Reading a nanobody interface on ribosomal protein bS6

The binder covers one face of a beta sheet, where leucine, isoleucine and aromatic side chains lie among charged residues, and reaches into the neighbouring loops. This surface belongs to small ribosomal subunit protein bS6 from unclassified Nitrospirota.

The target sequence: MPQLYESLFILRPSLADEDIPKMLDKVKATVERAGGTVEHLSNWGKRKLAYEIKQEKKGIYVQLNYRGNGAVVAELERLFRLDDAALKYLTVKVEDNKLPPAATEHAKEPEHGGVQ

The starting design, a 121-residue nanobody: EVQLVESGGGLVQPGGSLRLSCAASGFTLSLSDIIGWVRRAPGKGEELVAYYIFFYQTTDYADSVKGRFTISADISKNTAYLQMNSLRVEDTAVYYCAKGSLENGGHFDHWGQGTLVTVSS

In silico complex, binder last:
């Protein structure tokens, strides 16, 4: 089974409503062209942290789970670095399941990170 | 079953140290998560002692513990930690690990059962 990855990225909040799905399609296509498989994409929409948490970051938050290898990650992160719609991204490795369902967790490890 | 399990509490003398652990089970910590340590001292309300945001890799602390406590997390081990140094009697409390999400604005929606820390001569 190819390695499972999670990428979380932020798109500019000023991105037009019709451009959001185009960007998400571009992200999915980049993973697939590089030989990966998208398992889940969740568009959270515009977000900022609650007042109890002092970190305030605005943008359109998107969570993506996909399978592949380091080359898939590199190509996806190249897209994020070059496309001015992407403000920040971070990718981690996710372990599938090391133990029976009641006891196990998926391990994740940062692969790369970036801010534009 | 989604659980956060704290460990590492106990009795320690003033000036001592303890390291609390918070292991997630039944789910995997992700970049979207925020882990916090919240304490409740006898007769007092809840105090957010520290929090860690995986995506931003940033931390913050209550003024009462700055310079003495360090929160950290290892997503590969599905675990967060609170290193508590230079402990004082007023640090005596039940310490809870809590998880929130960037998706819901950081609201803590999963809580552990707590671990007691007693700082006493």
């Amino acid at each position: 089974m190819p390695q499972l990855y999670e990428s979380l990225f932020i798109l500019r909040p000023s991105l037009a409503d019709e451009d959001i799905p185009k960007m998400l399609d571009k992200v999915k296509a980049t993973v697939e062209r590089a030989g990966g498989t998208v398992e889940h994409l969740s568009n959270w929409g515009k977000r900022k942290l609650a007042y109890e948490i002092k970190q305030e970051k605005k943008g359109i938050y998107v969570q993506l789970n996909y399978r592949g290898n380091g080359a898939v990650v590199a190509e996806l992160e190249r897209l994020f670095r070059l496309d001015d719609a992407a403000l920040k991204y971070l990718t981690v490795k996710v372990e599938d399941n090391k133990l029976p369902p009641a006891a196990t967790e998926h391990a994740k490890e940062p692969e790369h990170g970036g801010v534009q | 079953e989604v659980q956060l399990v704290e460990s590492g509490g106990g009795l320690v003398q003033p000036g001592g140290s303890l390291r609390l652990s918070c292991a997630a089970s039944g789910f995997t910590l992700s970049l979207s998560d925020i882990i916090g340590w919240v304490r409740r001292a006898p007769g007092k309300g809840e105090e957010l002692v520290a929090y860690y945001i995986f995506f931003y890799q940033t931390t913050d602390y209550a003024d009462s513990v700055k310079g003495r406590f360090t929160i950290s997390a290892d997503i590969s081990k599905n675990t967060a930690y609170l290193q508590m140094n230079s402990l004082r009697v007023e640090d005596t409390a039940v310490y809870y690990c809590a998880k929130g999400s960037l998706e819901n604005g950081g609201h803590f929606d999963h809580w552990g059962q707590g671990t007691l820390v007693t700082v006493s001569s």

Residues are numbered sequentially along each chain, not by an antibody scheme. Nothing here is measured in the laboratory: structures and binding effects alike are computed. Each round alters the parent, meaning the best design so far, and is compared with it.

1. Histidine goes in place of the binder's Asp33, a CDR1 residue with no lasting hold on the target. Does the variant retain, exceed or fall short of the parent's binding? It is predicted to exceed it, and becomes the parent. His33 has no lasting contact either, but the binder shifts and its Ile53 meets the target's Ile53. The benefit is probably indirect, through how the loops sit.

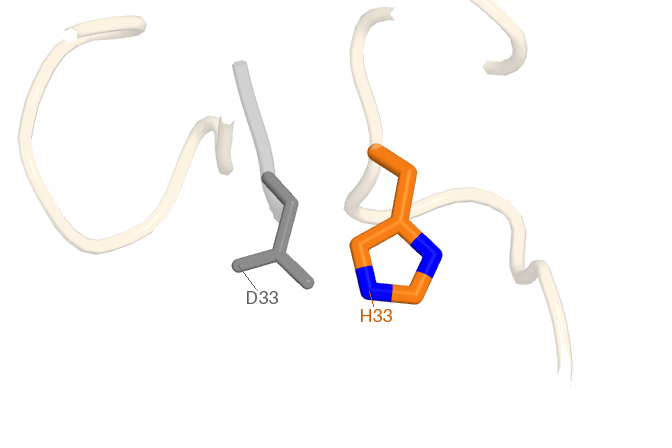
Histidine (orange) in place of Asp33 (gray), with no target residue, blue in other close-ups, near enough to draw. These views use one predicted model apiece and draw its polar contacts as dashes; the text goes by what most predictions agree on, which may be fewer bonds.

2. In CDR3, the binder's His107 rests against the target's Ala50. Would leucine in place of His107 be worth keeping? No, predicted binding declines, and the parent stays. The pose shifts, yet leucine still touches Ala50, so the contacts do not explain the loss.

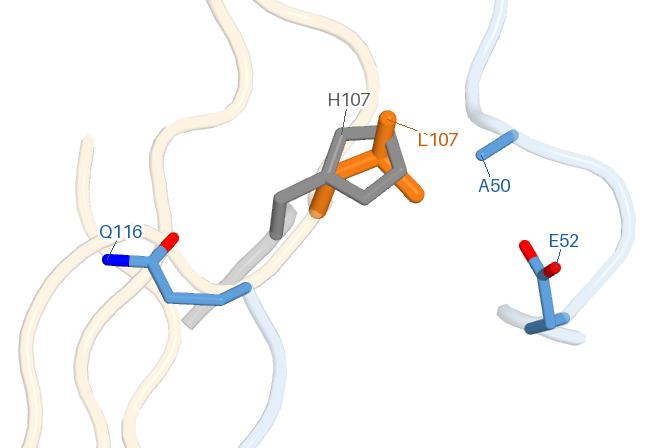
Leucine in place of His107, with target Ala50, Glu52 and Gln116.

3. The binder's Tyr56, in CDR2, hydrogen-bonds to the target's Tyr61 and lies against its Lys88. Is aspartate in place of Tyr56 affinity-enhancing, affinity-reducing or affinity-neutral? Strongly affinity-reducing, by prediction, so tyrosine stays. No reliable bound arrangement emerges. A short, charged side chain probably cannot supply the reach and packing surface of the ring.

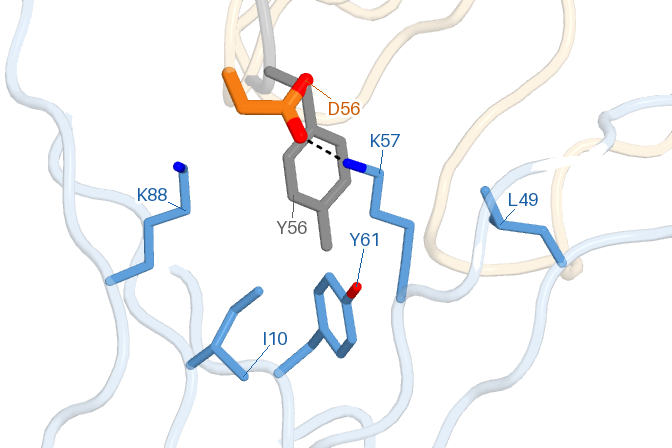
Aspartate in place of Tyr56, with target Ile10, Leu49, Lys57, Tyr61 and Lys88.

4. This round puts serine in place of the binder's Thr28, in CDR1, and glutamate in place of its His107. The threonine touches the target's Lys98 and hydrogen-bonds to its backbone, while the histidine touches target Ala50. Can the pair be adopted without losing binding? Yes, predicted binding holds about steady, though without a gain the parent stays. The binder shifts and neither new residue keeps a stable contact, suggesting that the old contacts contribute little, unless the two effects offset each other.

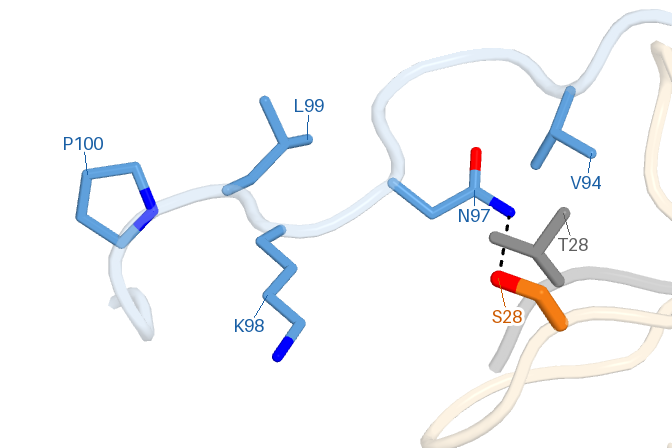
Serine in place of Thr28, with target Val94, Asn97, Lys98 and Leu99.

5. The binder's Ser30, in CDR1, grazes target Glu6 and Gln63, while its Phe55, in CDR2, nestles among target Leu8, Ile10, Tyr61, Lys88, Tyr89 and Leu90. Does arginine in place of Ser30, with tyrosine in place of Phe55, favour or disfavour binding? The pair heavily disfavours modelled binding and is dropped. The variant cannot be placed with confidence. A buried hydroxyl or a bulky arginine could be responsible, but their effects cannot be separated.

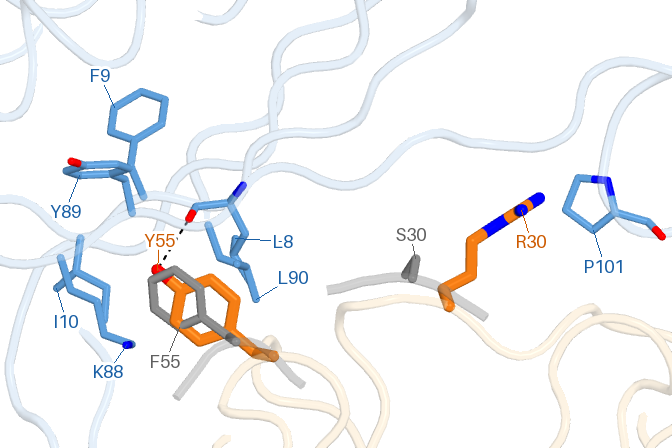
Tyrosine in place of Phe55 and arginine in place of Ser30, with target Leu8, Ile10, Lys88 and Leu90.

6. Next comes leucine in place of the binder's Thr28, which touches target Lys98 and bonds to its backbone. Does this match, surpass or trail the parent's binding? It is predicted to surpass it, and is carried forward. Leucine gives up the hydrogen bond and lies against target Leu99. A longer side chain may simply fit better beside this stretch of the target.

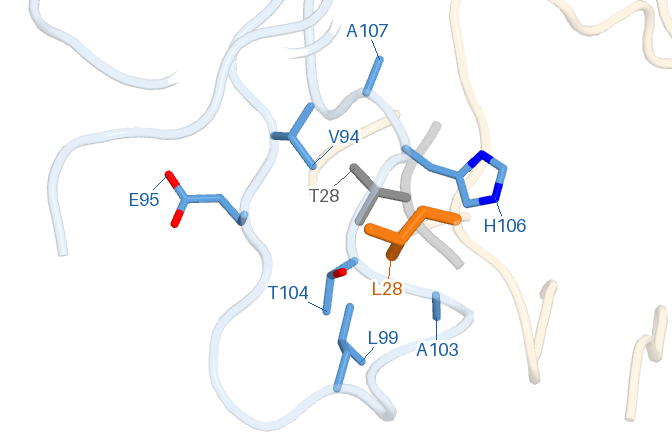
Leucine in place of Thr28, with target Val94, Glu95, Leu99 and Ala103.

7. The binder's Leu31, in CDR1, touches target Glu6, Leu8, Leu90, Thr91 and Val92, and its backbone hydrogen-bonds to that glutamate. Would arginine in place of Leu31 be worth adopting? No, computed binding declines sharply, and leucine stays. No dependable pose results. Although Glu6 offers an opposite charge, the patch is largely hydrophobic and probably accommodates a long, charged side chain poorly.

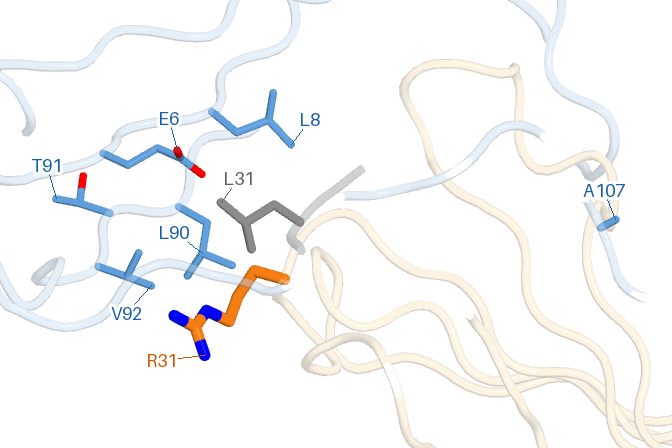
Arginine in place of Leu31, with target Glu6, Leu8, Leu90, Thr91 and Val92.

8. Glutamate in place of the binder's Phe55 alters the residue lying on target Leu8, Ile10, Tyr61 and Lys88 through Leu90. Does this enhance affinity, reduce it or leave it alone? It greatly reduces predicted affinity, so the parent stands. The binder's placement becomes uncertain. Losing the ring and pressing a charge against nonpolar side chains likely costs more than Lys88 could repay.

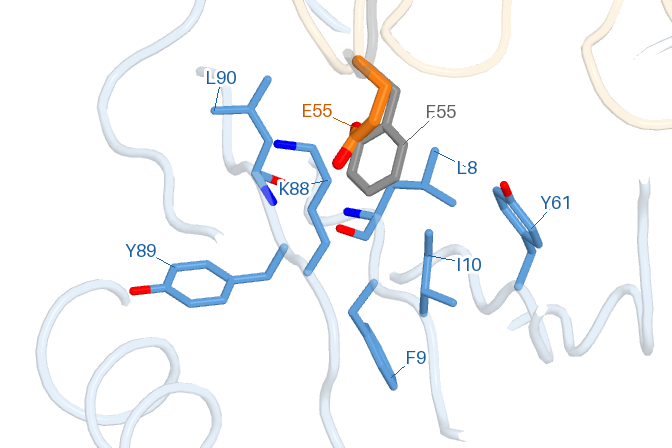
Glutamate in place of Phe55, laid onto the parent's pose, with target Leu8, Ile10, Tyr61, Lys88 and Leu90.

9. Neither the binder's Leu29, in CDR1, nor its Gly106, in CDR3, touches the target consistently. Can valine in place of Leu29 and leucine in place of Gly106 be ordered without worry over binding? Yes, binding is expected to improve, and both join the parent. Val29 only brushes target Glu6, and Leu106 has no stable contact. The pose shifts, however: binder Leu28 meets target Val94, binder Ser30 hydrogen-bonds to target Gln63, and binder Tyr56 bonds to the backbone of target Ala50. Contacts with target Leu49, Lys57 and Thr91 are lost. The gain plausibly comes from this reseating, and neither substitution can be credited alone.

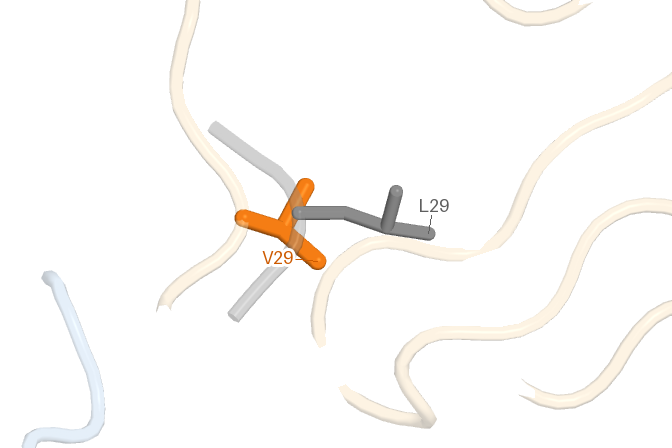
Valine in place of Leu29, with the old binder laid onto the new pose and no target residue near enough to draw.

10. The binder's Phe55 still occupies the patch around target Leu8, Ile10, Tyr61 and Leu90. Does tryptophan in place of Phe55 favour or disfavour binding? It strongly disfavours predicted binding and is set aside. No convincing complex forms in the model. Aromatic character alone is apparently insufficient, and the larger double ring may not fit.

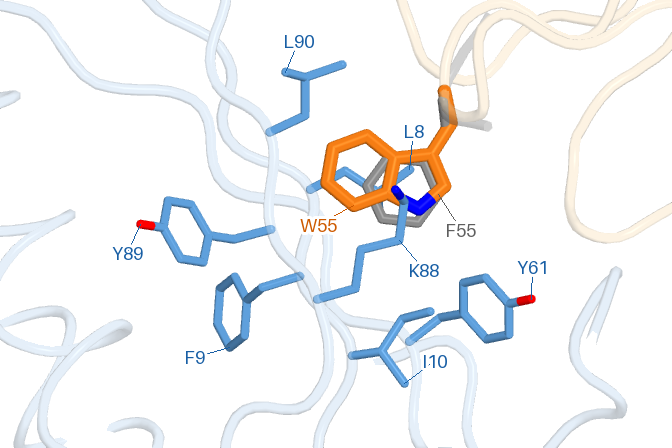
Tryptophan in place of Phe55, laid onto the parent's pose, with target Leu8, Ile10, Tyr61 and Leu90.

11. In CDR3, the binder's Leu102 leans on target Trp44. With valine in place of Leu102, does binding equal, exceed or fall short of the parent's? It is computed to fall far short, so leucine remains. Valine touches target Tyr61 instead. The backbone of binder Glu103 loses its hydrogen bond to target Arg47, and binder Leu28 and Tyr56 lose their packing against target Asp96 and Tyr61, respectively. The shorter side chain seemingly cannot reach the tryptophan, which may unsettle the wider interface.

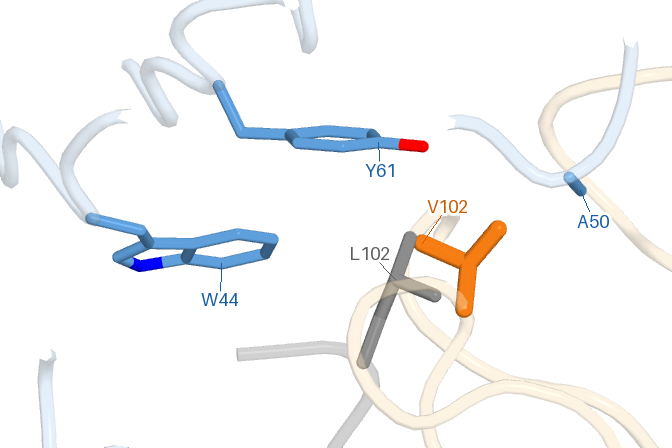
Valine in place of Leu102, with target Trp44, Ala50 and Tyr61.

12. In CDR1, the binder's Gly26 makes no regular contact, whereas its Leu31 sits on target Glu6, Leu8, Leu90 and Val92. Would aspartate in place of Gly26, with phenylalanine in place of Leu31, be worth keeping? No, modelled binding drops steeply, and neither is kept. The pose is too uncertain to read. The ring may crowd a site suited to leucine, though losing the flexible glycine could also matter.

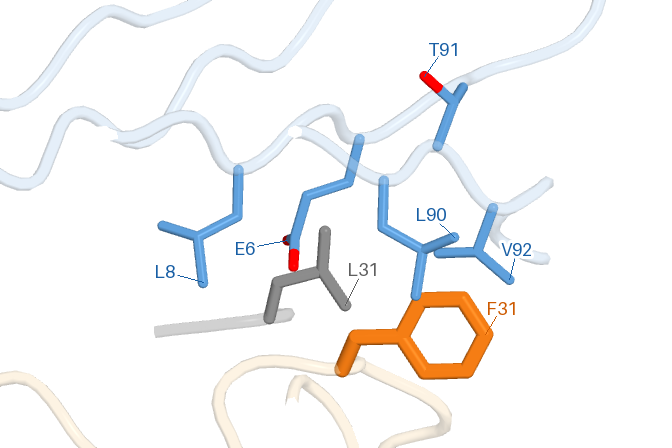
Phenylalanine in place of Leu31, with target Glu6, Leu8, Leu90 and Val92.

13. This round pairs proline in place of the binder's Gly26, which has no stable contact, with phenylalanine in place of its Ser32, which touches target Trp44. Is the pair enhancing, reducing or neutral for affinity? Sharply reducing, in the prediction, and the parent is unchanged. Pro26 grazes target Lys98, and Phe32 touches target Trp44 and Gln63. But the binder shifts: its Ser30 loses the bond to Gln63, and its Leu28 and Leu31 stop packing against target Asp96 and Glu6, respectively. The bulky ring, the rigid proline or both may displace CDR1.

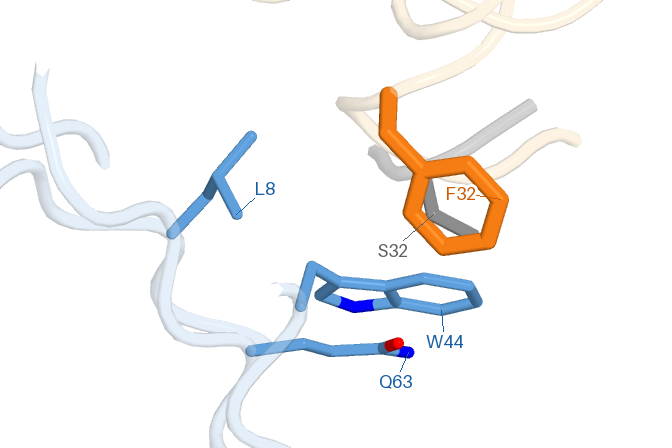
Phenylalanine in place of Ser32, with target Leu8, Trp44 and Gln63.

14. In CDR2, the binder's Phe54 skims target Leu90. Its Tyr56 touches target Ala50, Tyr51, Tyr61 and Lys88, hydrogen-bonding to Tyr61 and the Ala50 backbone. Can valine in place of Phe54 and asparagine in place of Tyr56 be made without sacrificing binding? No, binding is expected to drop severely, so both are discarded. No trustworthy pose remains. Given round 3, losing the tyrosine is a likely cause, although valine may contribute.

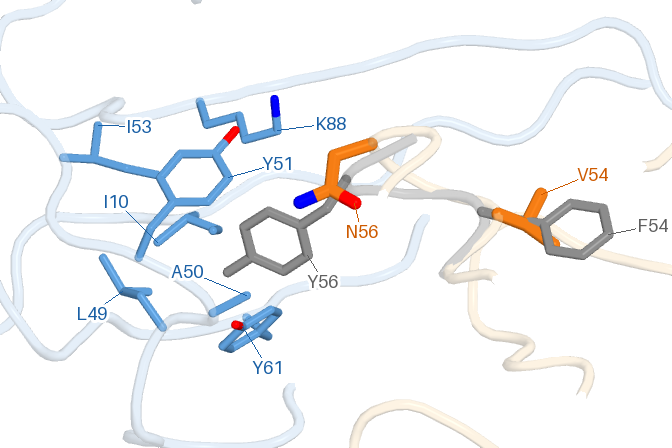
Asparagine in place of Tyr56 and valine in place of Phe54, laid onto the parent's pose, with target Ala50, Tyr51, Tyr61 and Lys88.

15. The binder's Leu28 now rests on Val94 and Asp96 in a target loop. Does asparagine in place of Leu28 favour or disfavour binding? It does neither appreciably in the prediction, and the parent keeps leucine. The pose shifts, with asparagine still touching Val94. Since a polar residue of similar size serves about as well, hydrophobicity seems unnecessary here.

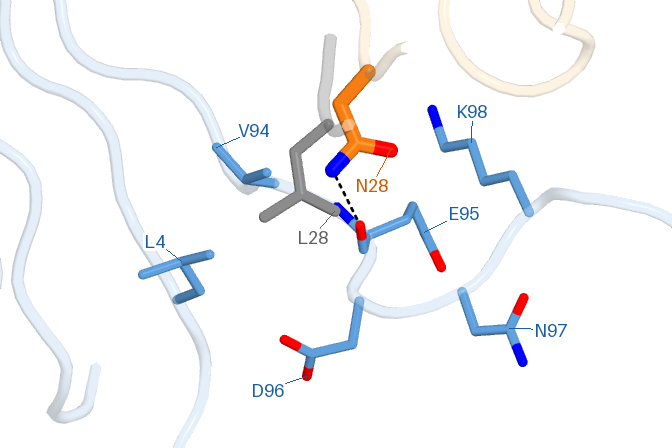
Asparagine in place of Leu28, with target Leu4, Val94, Glu95 and Asp96.

16. The binder's Phe55 covers the patch around target Leu8, Ile10 and Leu90. Its Glu103, in CDR3, touches target Trp44 and bonds through its own backbone to target Arg47. With glutamine in place of Phe55 and methionine in place of Glu103, does the variant retain, exceed or fall short of the parent's binding? It is predicted to fall far short, and the parent stays. Its position on the target is unresolved. Losing the phenylalanine probably hurts, as in rounds 8 and 10, but methionine's share is unknown.

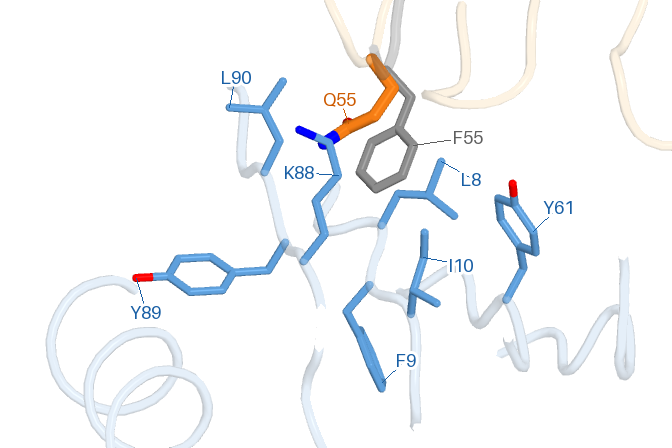
Glutamine in place of Phe55, laid onto the parent's pose, with target Leu8, Ile10, Tyr61 and Leu90.

The best design of the series is the one from round 9: EVQLVESGGGLVQPGGSLRLSCAASGFLVSLSHIIGWVRRAPGKGEELVAYYIFFYQTTDYADSVKGRFTISADISKNTAYLQMNSLRVEDTAVYYCAKGSLENGLHFDHWGQGTLVTVSS

It carries leucine in place of Thr28, valine in place of Leu29, histidine in place of Asp33 and leucine in place of Gly106. Its predicted binding is far better than that of the start, and its interface is modelled with moderate confidence.

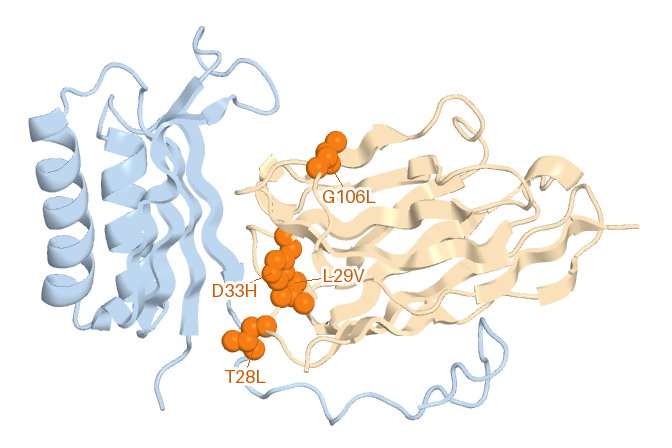
The whole final complex, with the target pale blue, the binder pale orange and side chains that differ from the start as orange spheres.

On this target, the predictions favour closely fitting, largely nonpolar side chains at four binder positions. Phe55 covers the sheet around target Leu8, Ile10 and Leu90, and Leu31 lies on target Leu8, Leu90 and Val92. Tyr56 combines ring packing with hydrogen bonds to target Tyr61 and Ala50, while Leu102 reaches target Trp44. Around them, binder Ser30 bonds to target Glu6 and Gln63, and the backbones of binder Leu31 and Glu103 bond to target Glu6 and Arg47, respectively.

The predictions disfavour the charged residues tried at binder positions 31, 55 and 56, a larger ring at 55 and a shorter side chain at 102. Added bulk at 30, 31 or 32 is suspect, though the evidence comes mostly from paired substitutions. The computed gains lie outside the central contacts: at position 28, where leucine and asparagine serve about equally, and at loop positions that scarcely meet the target but may influence how the binder settles onto it.